How does a small protein grip a helical surface where greasy side chains lie among charged ones? It has to cover the first kind without stranding the second away from water. That is the problem posed by this site on the type-4 uracil-DNA glycosylase of Lamprobacter modestohalophilus.

The target sequence is: MDWDALEASVAECRRCKLCQTRTKTVFGTGNRQAELMFIGEGPGQDEDRQGEPFVGRAGQLLNKMLAAVGLTREQVYIANIVKCRPPGNRNPEPDEASACRPYLERQIALIQPKLIVSLGAVSANNLLGNTEAVGRLRGKPHQYQPGKGAAPIPLIVTYHPSYYLRSPAEKAKGWQDLQRIIKALRPPA

The starting design, an 88-residue minibinder, is: QSKEEIIKKIKNIFEFFLDDDDDDLKILDKVLKSISKSDLENVLSILLYLLDALFDEEDDEDDGGGSGSALYAAIIKKQFNKMKKLNQ

Backbone model:
């Protein structure tokens, strides 16, 4: 399935109950050949209305996080665990994430990023297959396993930008995680 | 790297830590443009060193309450005020 077929499939998807309450699906955005891929939780209200990931307040902070380390939104790829907004911005349910997972797996396979960044617990727990808090996961080495025969992809866990909006004092942790991301992307020779 | 690239790096760091409506960001742009390239290189190096050094001192009780953000904000404000005085 190429990019065009994948995008069409997501736009018309009815594989889980979130299709009943969404306005638009939110496929993902950015450089389809990016070395760095950010994966969040799911669309919020602004994302659902616009059909684009990370365009609300949390998305604006994500843009500032990228800029702080010399990156632009157009240099990376941004996606979510689920493509449809859960009602009331609740966390996606396990069956919703499972039904949507093949789309994200295909995007990862098409992009072949060198590094994945999980933004928040929903993203990290789904991609790593655990139930650990971000505070216990961040700062440690992780890997995403794409499937049989494919090489694992390094994965860094950080807080979702909405966490920093609620708790600005925690931006020091965000800065540290951004430095870890850049070091992993550009390791010493 | 050009003077303009150094200014952009410094501004982007401050914009991440400070609120969008902070009048200090508007003053920052004007001040940075008035500083020589070599002084800006020193400012950037010191800023990065301070941010790295403060984080390396974390302990298990780093709760990140108001103290963490307030400390970083105070450090950034102090460097900004030093830059304003150099421009006078």
């Amino acid at each position: 399935m190429d990019w065009d077929a994948l995008e069409a499939s997501v736009a018309e998807c009815r594989r889980c109950k979130l299709c009943q309450t969404r306005t638009k699906t939110v496929f993902g955005t950015g450089n389809r050949q990016a070395e760095l891929m950010f994966i969040g939780e799911g669309p919020g209200q602004d994302e659902d209305r616009q059909g684009e990931p990370f365009v609300g307040r949390a998305g604006q902070l994500l843009n500032k996080m990228l800029a702080a380390v010399g990156l632009t939104r157009e240099q990376v790829y941004i996606a979510n665990i689920v493509k449809c907004r859960p009602p009331g911005n609740r966390n996606p349910e396990p069956d919703e994430a499972s039904a949507c997972r093949p789309y994200l797996e295909r995007q990862i396979a098409l992009i072949q990023p060198k590094l994945i960044v999980s933004l928040g617990a929903v993203s990290a727990n789904n991609l790593l297959g655990n139930t650990e808090a971000v505070g216990r996961l961040r700062g440690k080495p992780h890997q995403y396993q794409p499937g049989k025969g494919a090489a694992p992809i390094p994965l860094i866990v950080t807080y979702h930008p909405s966490y920093y909006l609620r708790s600005p004092a925690e931006k020091a942790k965000g800065w540290q995680d951004l430095q870890r991301i850049i070091k992993a992307l550009r390791p010493p020779a | 790297q050009s003077k303009e690239e150094i200014i952009k790096k410094i501004k982007n760091i401050f914009e991440f830590f400070l609120d969008d409506d902070d009048d200090d960001l508007k003053i920052l742009d004007k001040v940075l443009k008035s500083i020589s390239k070599s002084d800006l290189e020193n400012v950037l190096s010191i800023l990065l060193y301070l941010l790295d050094a403060l984080f390396d001192e974390e302990d298990d009780e780093d709760d990140g309450g108001g103290s963490g953000s307030a400390l970083y904000a105070a450090i950034i404000k102090k460097q900004f005020n030093k830059m304003k005085k150099l421009n006078q």

Every structure and binding verdict here comes from prediction, and none from measurement.

At the start, the binder's first helix lays I13, F16 and F17 against the target's W175, and its third helix adds L48 and L51. The binder's D20 pairs with target K64, while its F55, S69 and Y72 meet the stretch from target P168 to Q176. Each step mutates the binder and is compared with the running best.

Assuming the variant with L48->I and I76->A were built, would it beat the starting design? Probably not; it is predicted to fall short. Binder L48 rests against target W175, whereas isoleucine only grazes W175 and Q179, although binder D52 gains a hydrogen bond to W175. Position 76 has no lasting target contact either way. Looser cover of the tryptophan may be the cost, but alanine could also weaken the binder's own packing.

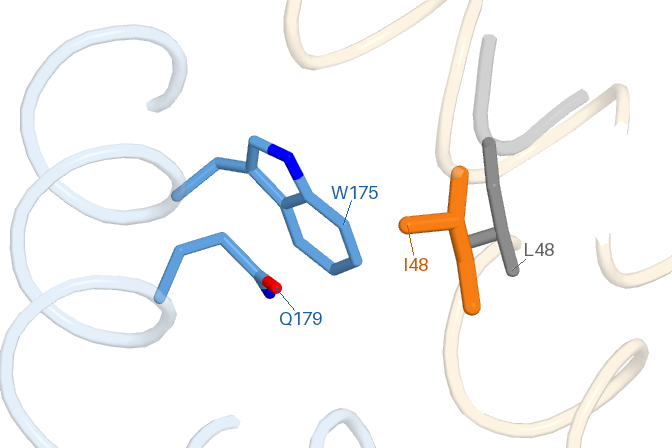
L48->I beside target W175 and Q179, with the old side chain gray, the new one orange and target residues blue. Here and below, any dashes link polar atoms that lie close in one sampled model; the text follows the consensus of the predictions, so the two can differ.

Would ordering E58->A with G68->S give a better binder? No, a worse one is expected. Binder position 58 brushes target Q176 before and after, and serine at 68 loses the glycine's faint touch on target A169. New contacts appear elsewhere, including a salt bridge from binder D59 to target R180, so the contacts do not explain the decline.

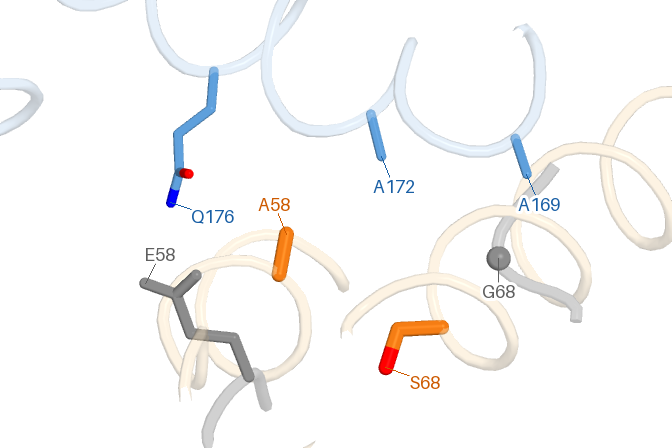
E58->A and G68->S with target A169, A172 and Q176.

Is the variant with E58->A and Y72->V a poorer binder than the running best? No, it is predicted to be better, and both mutations are kept. In the fourth helix, tyrosine sits against target A172, which valine only skims. Alanine at 58 leaves target Q176, while binder D59 settles against Q176 and pairs with target R138. Smaller side chains may let this loop seat differently, though neither mutation is tested alone.

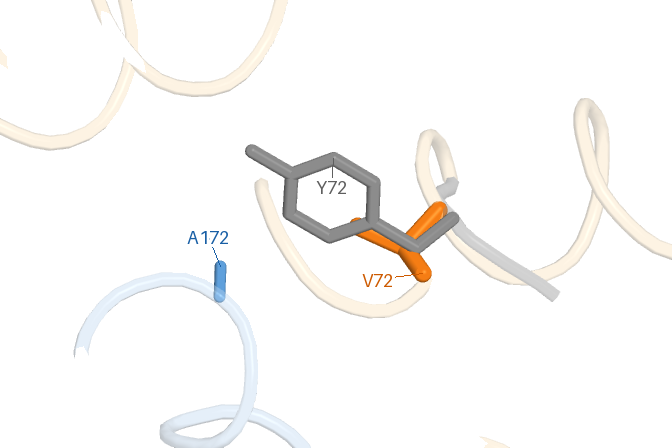
Y72->V beside target A172.

How do L51->R and S69->I affect the bound state? It is predicted to be greatly destabilised, with no reliable pose emerging. In the running best, binder L51 lightly touches target W175 and binder S69 lies against target A169. A charge in a greasy cluster or a bulky branch in a tight spot could each be responsible.

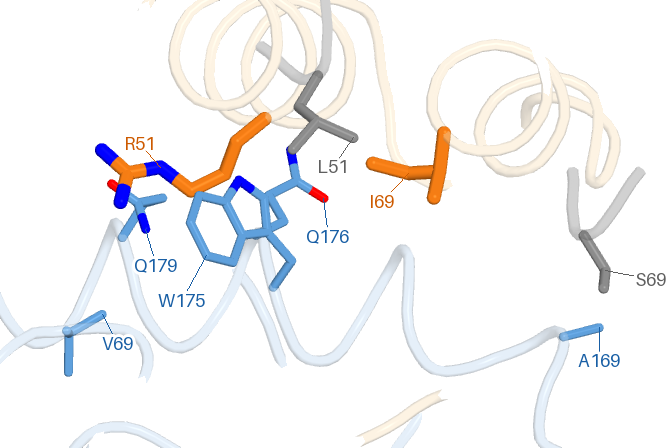
L51->R and S69->I, laid onto the earlier design's pose, with target A169, W175, Q176 and Q179.

Which way does binding move with E15->V and I46->D? Upward, by prediction, and both are carried forward. Binder E15 hardly reaches target K64, but valine nestles against it. Lysine has a long hydrocarbon stem beneath its charge, which can suit a small nonpolar neighbour. Position 46 stays clear of the target, so any contribution from it is presumably indirect.

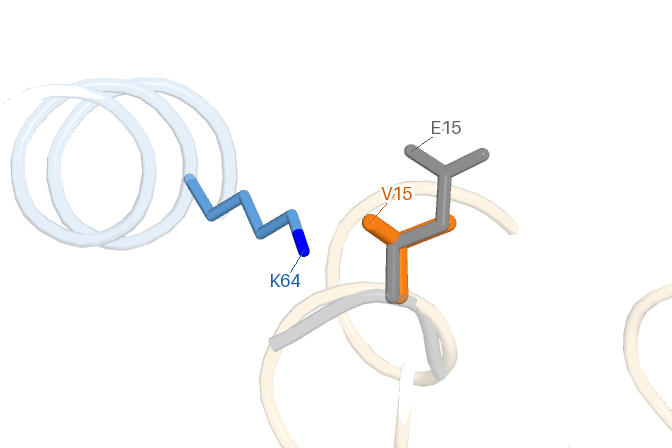
E15->V beside target K64.

If S67->L and I76->A were built together, would they outdo the running best? Probably not; the model puts them behind. Neither fourth-helix position holds a contact with the target before or after, so the interface offers no explanation. I76->A has now appeared in two weaker variants, which hints at a structural role for the isoleucine without proving one.

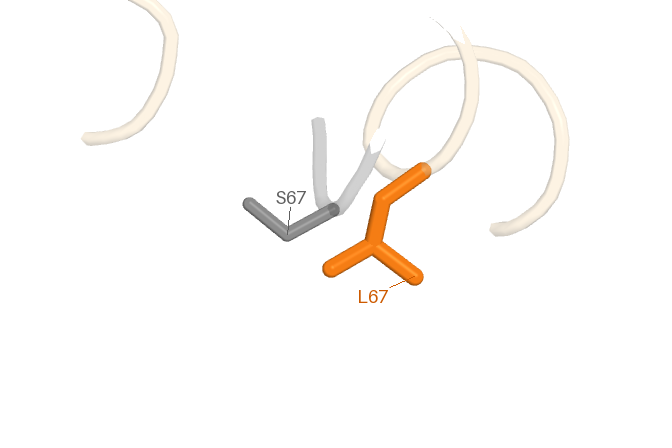
S67->L, with no target residue near enough to be drawn.

Would D19->I with D62->L be worth ordering? No, the prediction is a far worse binder. Both mutations replace loop aspartates with greasy side chains. Binder position 19 trades a faint touch on target P168 for one on K64, and position 62, previously free, grazes target K173 and Q176. Losing negative charge near these lysines may hurt, as may leaving nonpolar groups largely uncovered.

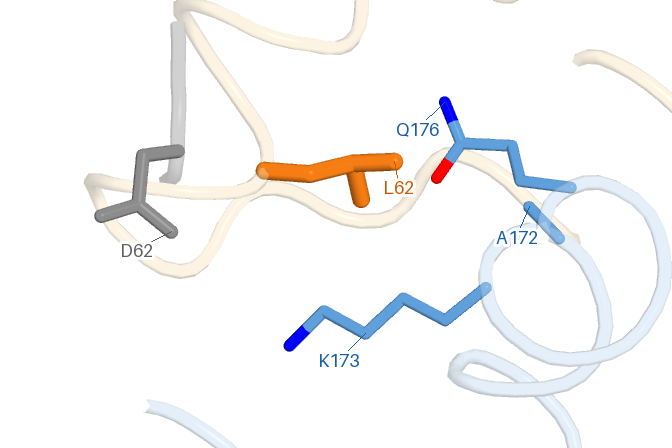
D62->L, with the old binder laid onto the new pose, near target A172, K173 and Q176.

Does the variant with F16->I and D20->V bind more poorly? Yes, much more poorly in the model, which finds no convincing complex. Binder F16 fills a pocket lined by target L61, M65, A68, K171 and W175, and its backbone hydrogen-bonds to K171. Isoleucine lacks that broad, flat ring, and valine cannot reproduce the salt bridge from binder D20 to target K64. Either loss could matter.

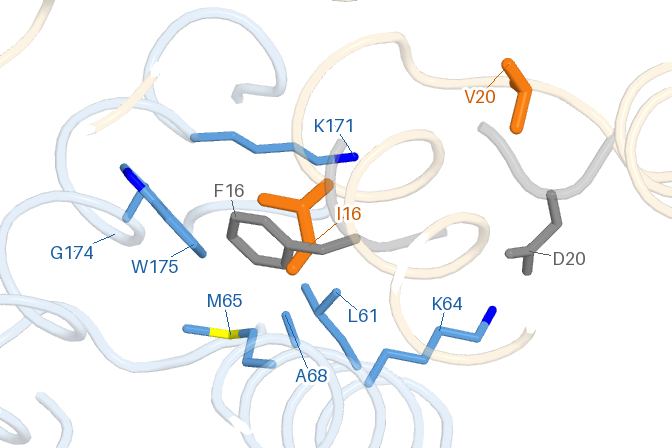
F16->I and D20->V with target L61, K64, M65, A68, K171 and W175.

What do I13->L and S69->V do to the bound state? They are predicted to destabilise it severely. Leucine at binder position 13 still meets target W175. Valine at 69 touches target A169 and A172 but gives up the serine's hydrogen bond to the A169 backbone, and binder F17 loses hold of target K171. Both branched replacements of S69 have fared badly, suggesting a need for something small and polar, though each came with another mutation.

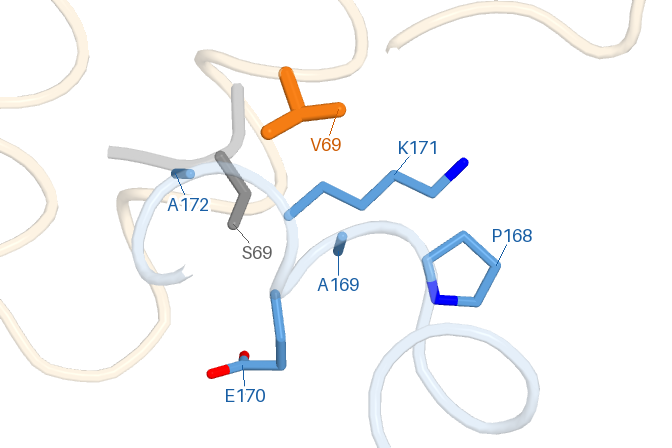
S69->V with the target stretch from P168 to A172.

In which direction do F16->A and D63->E take binding? Steeply downward, the model predicts, and it cannot place the binder with confidence. Binder D63 is a loop residue with no regular target contact, and glutamate keeps its charge. The likelier cause is alanine at 16, whose methyl group would leave the pocket between target L61, M65 and W175 mostly empty.

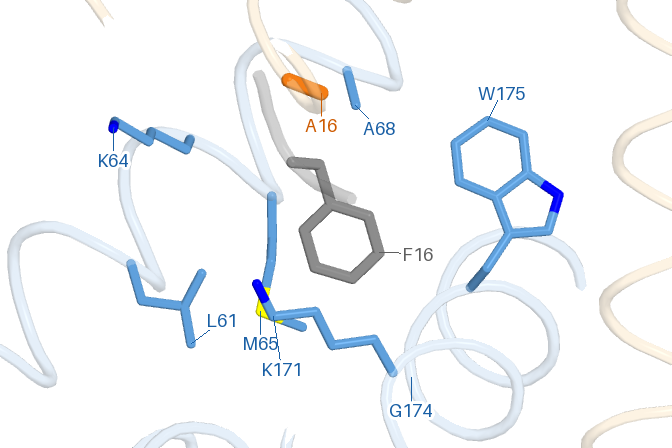
F16->A with target L61, M65, A68, K171 and W175.

Supposing D52->N and D59->S were made, would the variant beat the running best? Most likely, yes, and this predicted gain is carried forward. Binder D52 has no settled target contact, while asparagine hydrogen-bonds to target W175. Serine at 59 surrenders a salt bridge, by now with target R180. A neutral amide may suit the edge of the greasy cluster better than a charge, and the exposed ion pair seems dispensable, but the two effects cannot be separated.

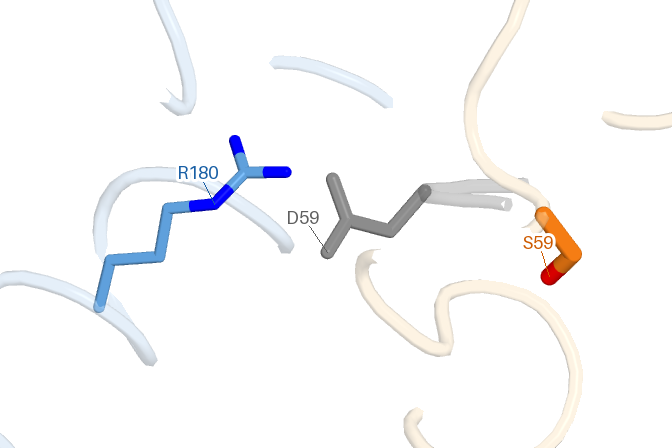
D59->S beside target R180.

Would an order for V72->I with K84->Y deliver a better binder? No, it is expected to be worse. Binder V72 by this stage sits snugly against target A172, and the larger isoleucine only brushes it. Position 84 is away from the target in both forms. The extra carbon may spoil the fit, although the tyrosine could act through the binder's fold.

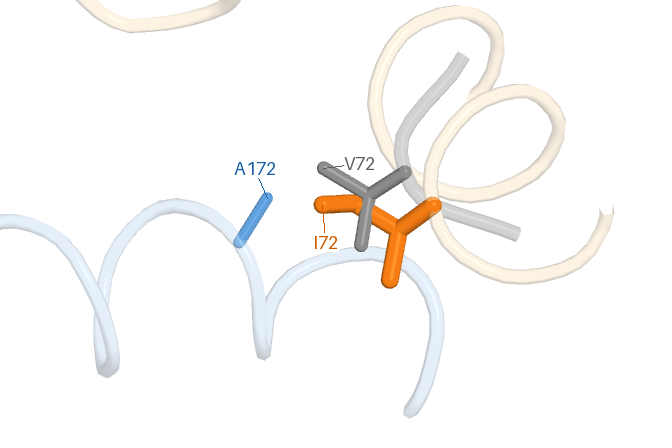
V72->I beside target A172.

Is the combination of I13->F and F16->Y a poorer binder? Yes, far poorer by prediction. Phenylalanine at binder position 13 still lies against target W175. Tyrosine at 16 keeps the pocket contacts, reaches target L178 and hydrogen-bonds to the backbone at K171 and W175, while binder N52 loses its bond to W175. The added contacts would not foretell this result; burying a hydroxyl or crowding the tryptophan may outweigh them.

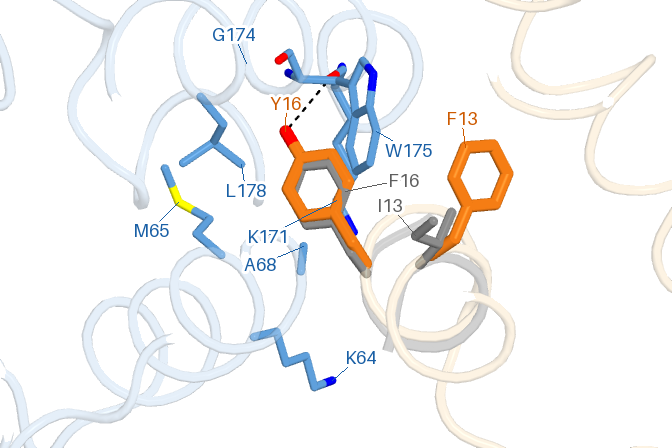
I13->F and F16->Y with target M65, A68, K171, W175 and L178.

How would you describe the impact of D19->E and L50->D on the bound state? It is predicted to be essentially unaltered, so the running best stands. The longer glutamate at binder position 19 keeps its charge and makes fuller contact with target P168, without evident benefit. Position 50 does not engage the target as either residue.

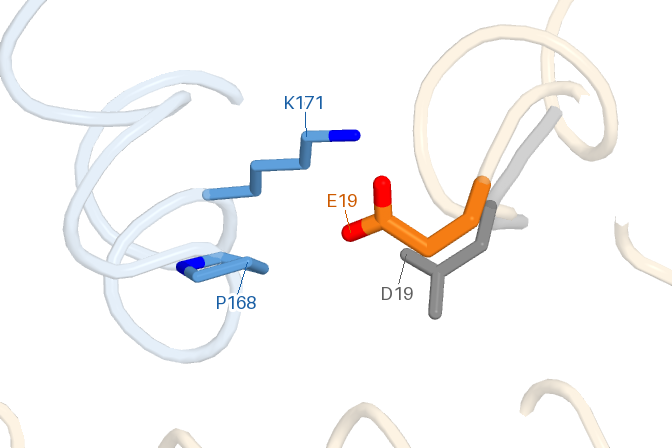
D19->E near target P168 and K171.

Does binding rise or fall with F16->W and F55->L? It is predicted to fall. Tryptophan at binder position 16 retains target L61, M65 and K171 and picks up K64, Y164 and G174, but abandons A68 and W175. Leucine at 55 preserves the phenylalanine's contacts with target A172, W175 and Q176, while binder V72 slips off A172. The larger ring at 16 seems to fit differently, though the smaller residue at 55 may share the blame.

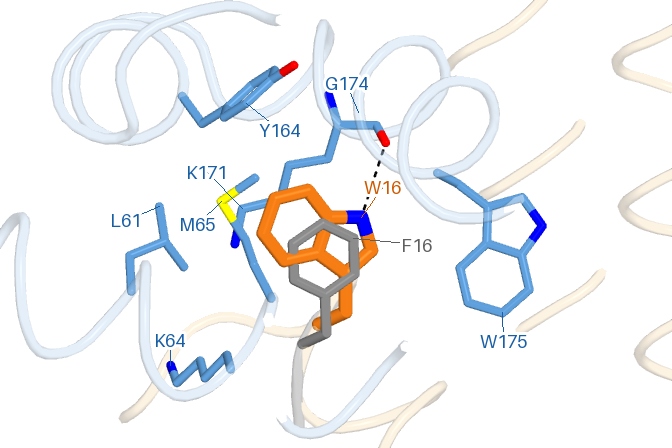
F16->W with target L61, K64, M65, Y164, K171 and W175.

Were E57->L and D60->W built, would they overtake the running best? Probably not; the prediction falls far short. Neither loop position makes steady contact with the target before or after. Binder S59 gains a hydrogen bond to target Q176, and binder S69 loses its snug fit against target A169. The contacts explain little, but swapping acids for greasy residues could reshape the loop or weaken its attraction to nearby target arginines.

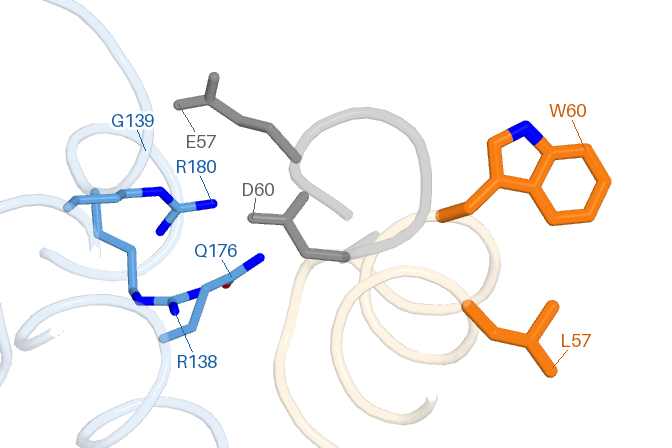
E57->L and D60->W with target R138, Q176 and R180.

Would ordering L18->W with D20->Q improve on what we have? No, weaker binding is predicted. Tryptophan loses the slight touch of binder L18 on target K171, and neutral glutamine loses the salt bridge from binder D20 to target K64. Both variants lacking that aspartate do worse, consistent with a useful ion pair, though neither isolates it.

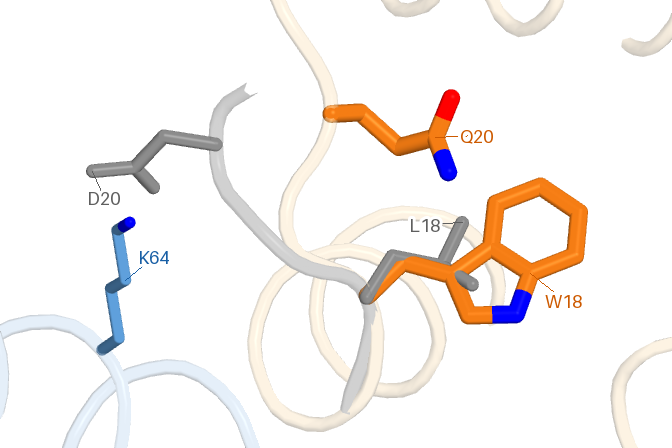
L18->W and D20->Q near target K64.

The best design overall carries E15->V, I46->D, D52->N, E58->A, D59->S and Y72->V. It is predicted to bind far better than the starting design, with a confidently modelled interface.

Its sequence is: QSKEEIIKKIKNIFVFFLDDDDDDLKILDKVLKSISKSDLENVLSDLLYLLNALFDEASDEDDGGGSGSALVAAIIKKQFNKMKKLNQ

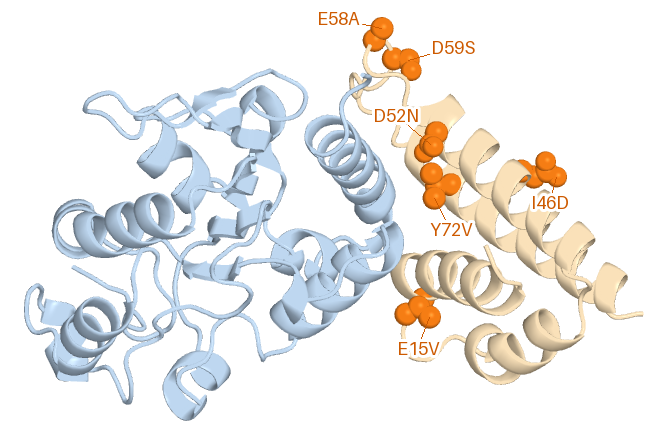
The final complex, with the target pale blue, the binder pale orange and side chains that differ from the start as orange spheres.

So what does this target want? The predictions favor phenylalanine at binder position 16, in the pocket formed by target L61, M65, A68, K171 and W175. They favor nonpolar cover for W175 from binder I13, F17, L48, L51 and F55, with a neutral hydrogen-bonding N52 alongside. Small residues suit the target's alanines, with binder S69 bonding to the backbone of A169 and binder V72 against A172. At the rim, binder N12 bonds to the backbone of target A67, binder V15 and D20 meet the stem and charge of target K64, and binder D62 pairs with target K173.

Because the mutations come in pairs, these preferences remain inferences. The predictions argue against resizing F16 or adding a hydroxyl to it, putting a charge at binder position 51 or a branched side chain at 69, and turning the binder's acidic loop residues into large greasy ones. They also give no reason to prize a contact merely because it is new.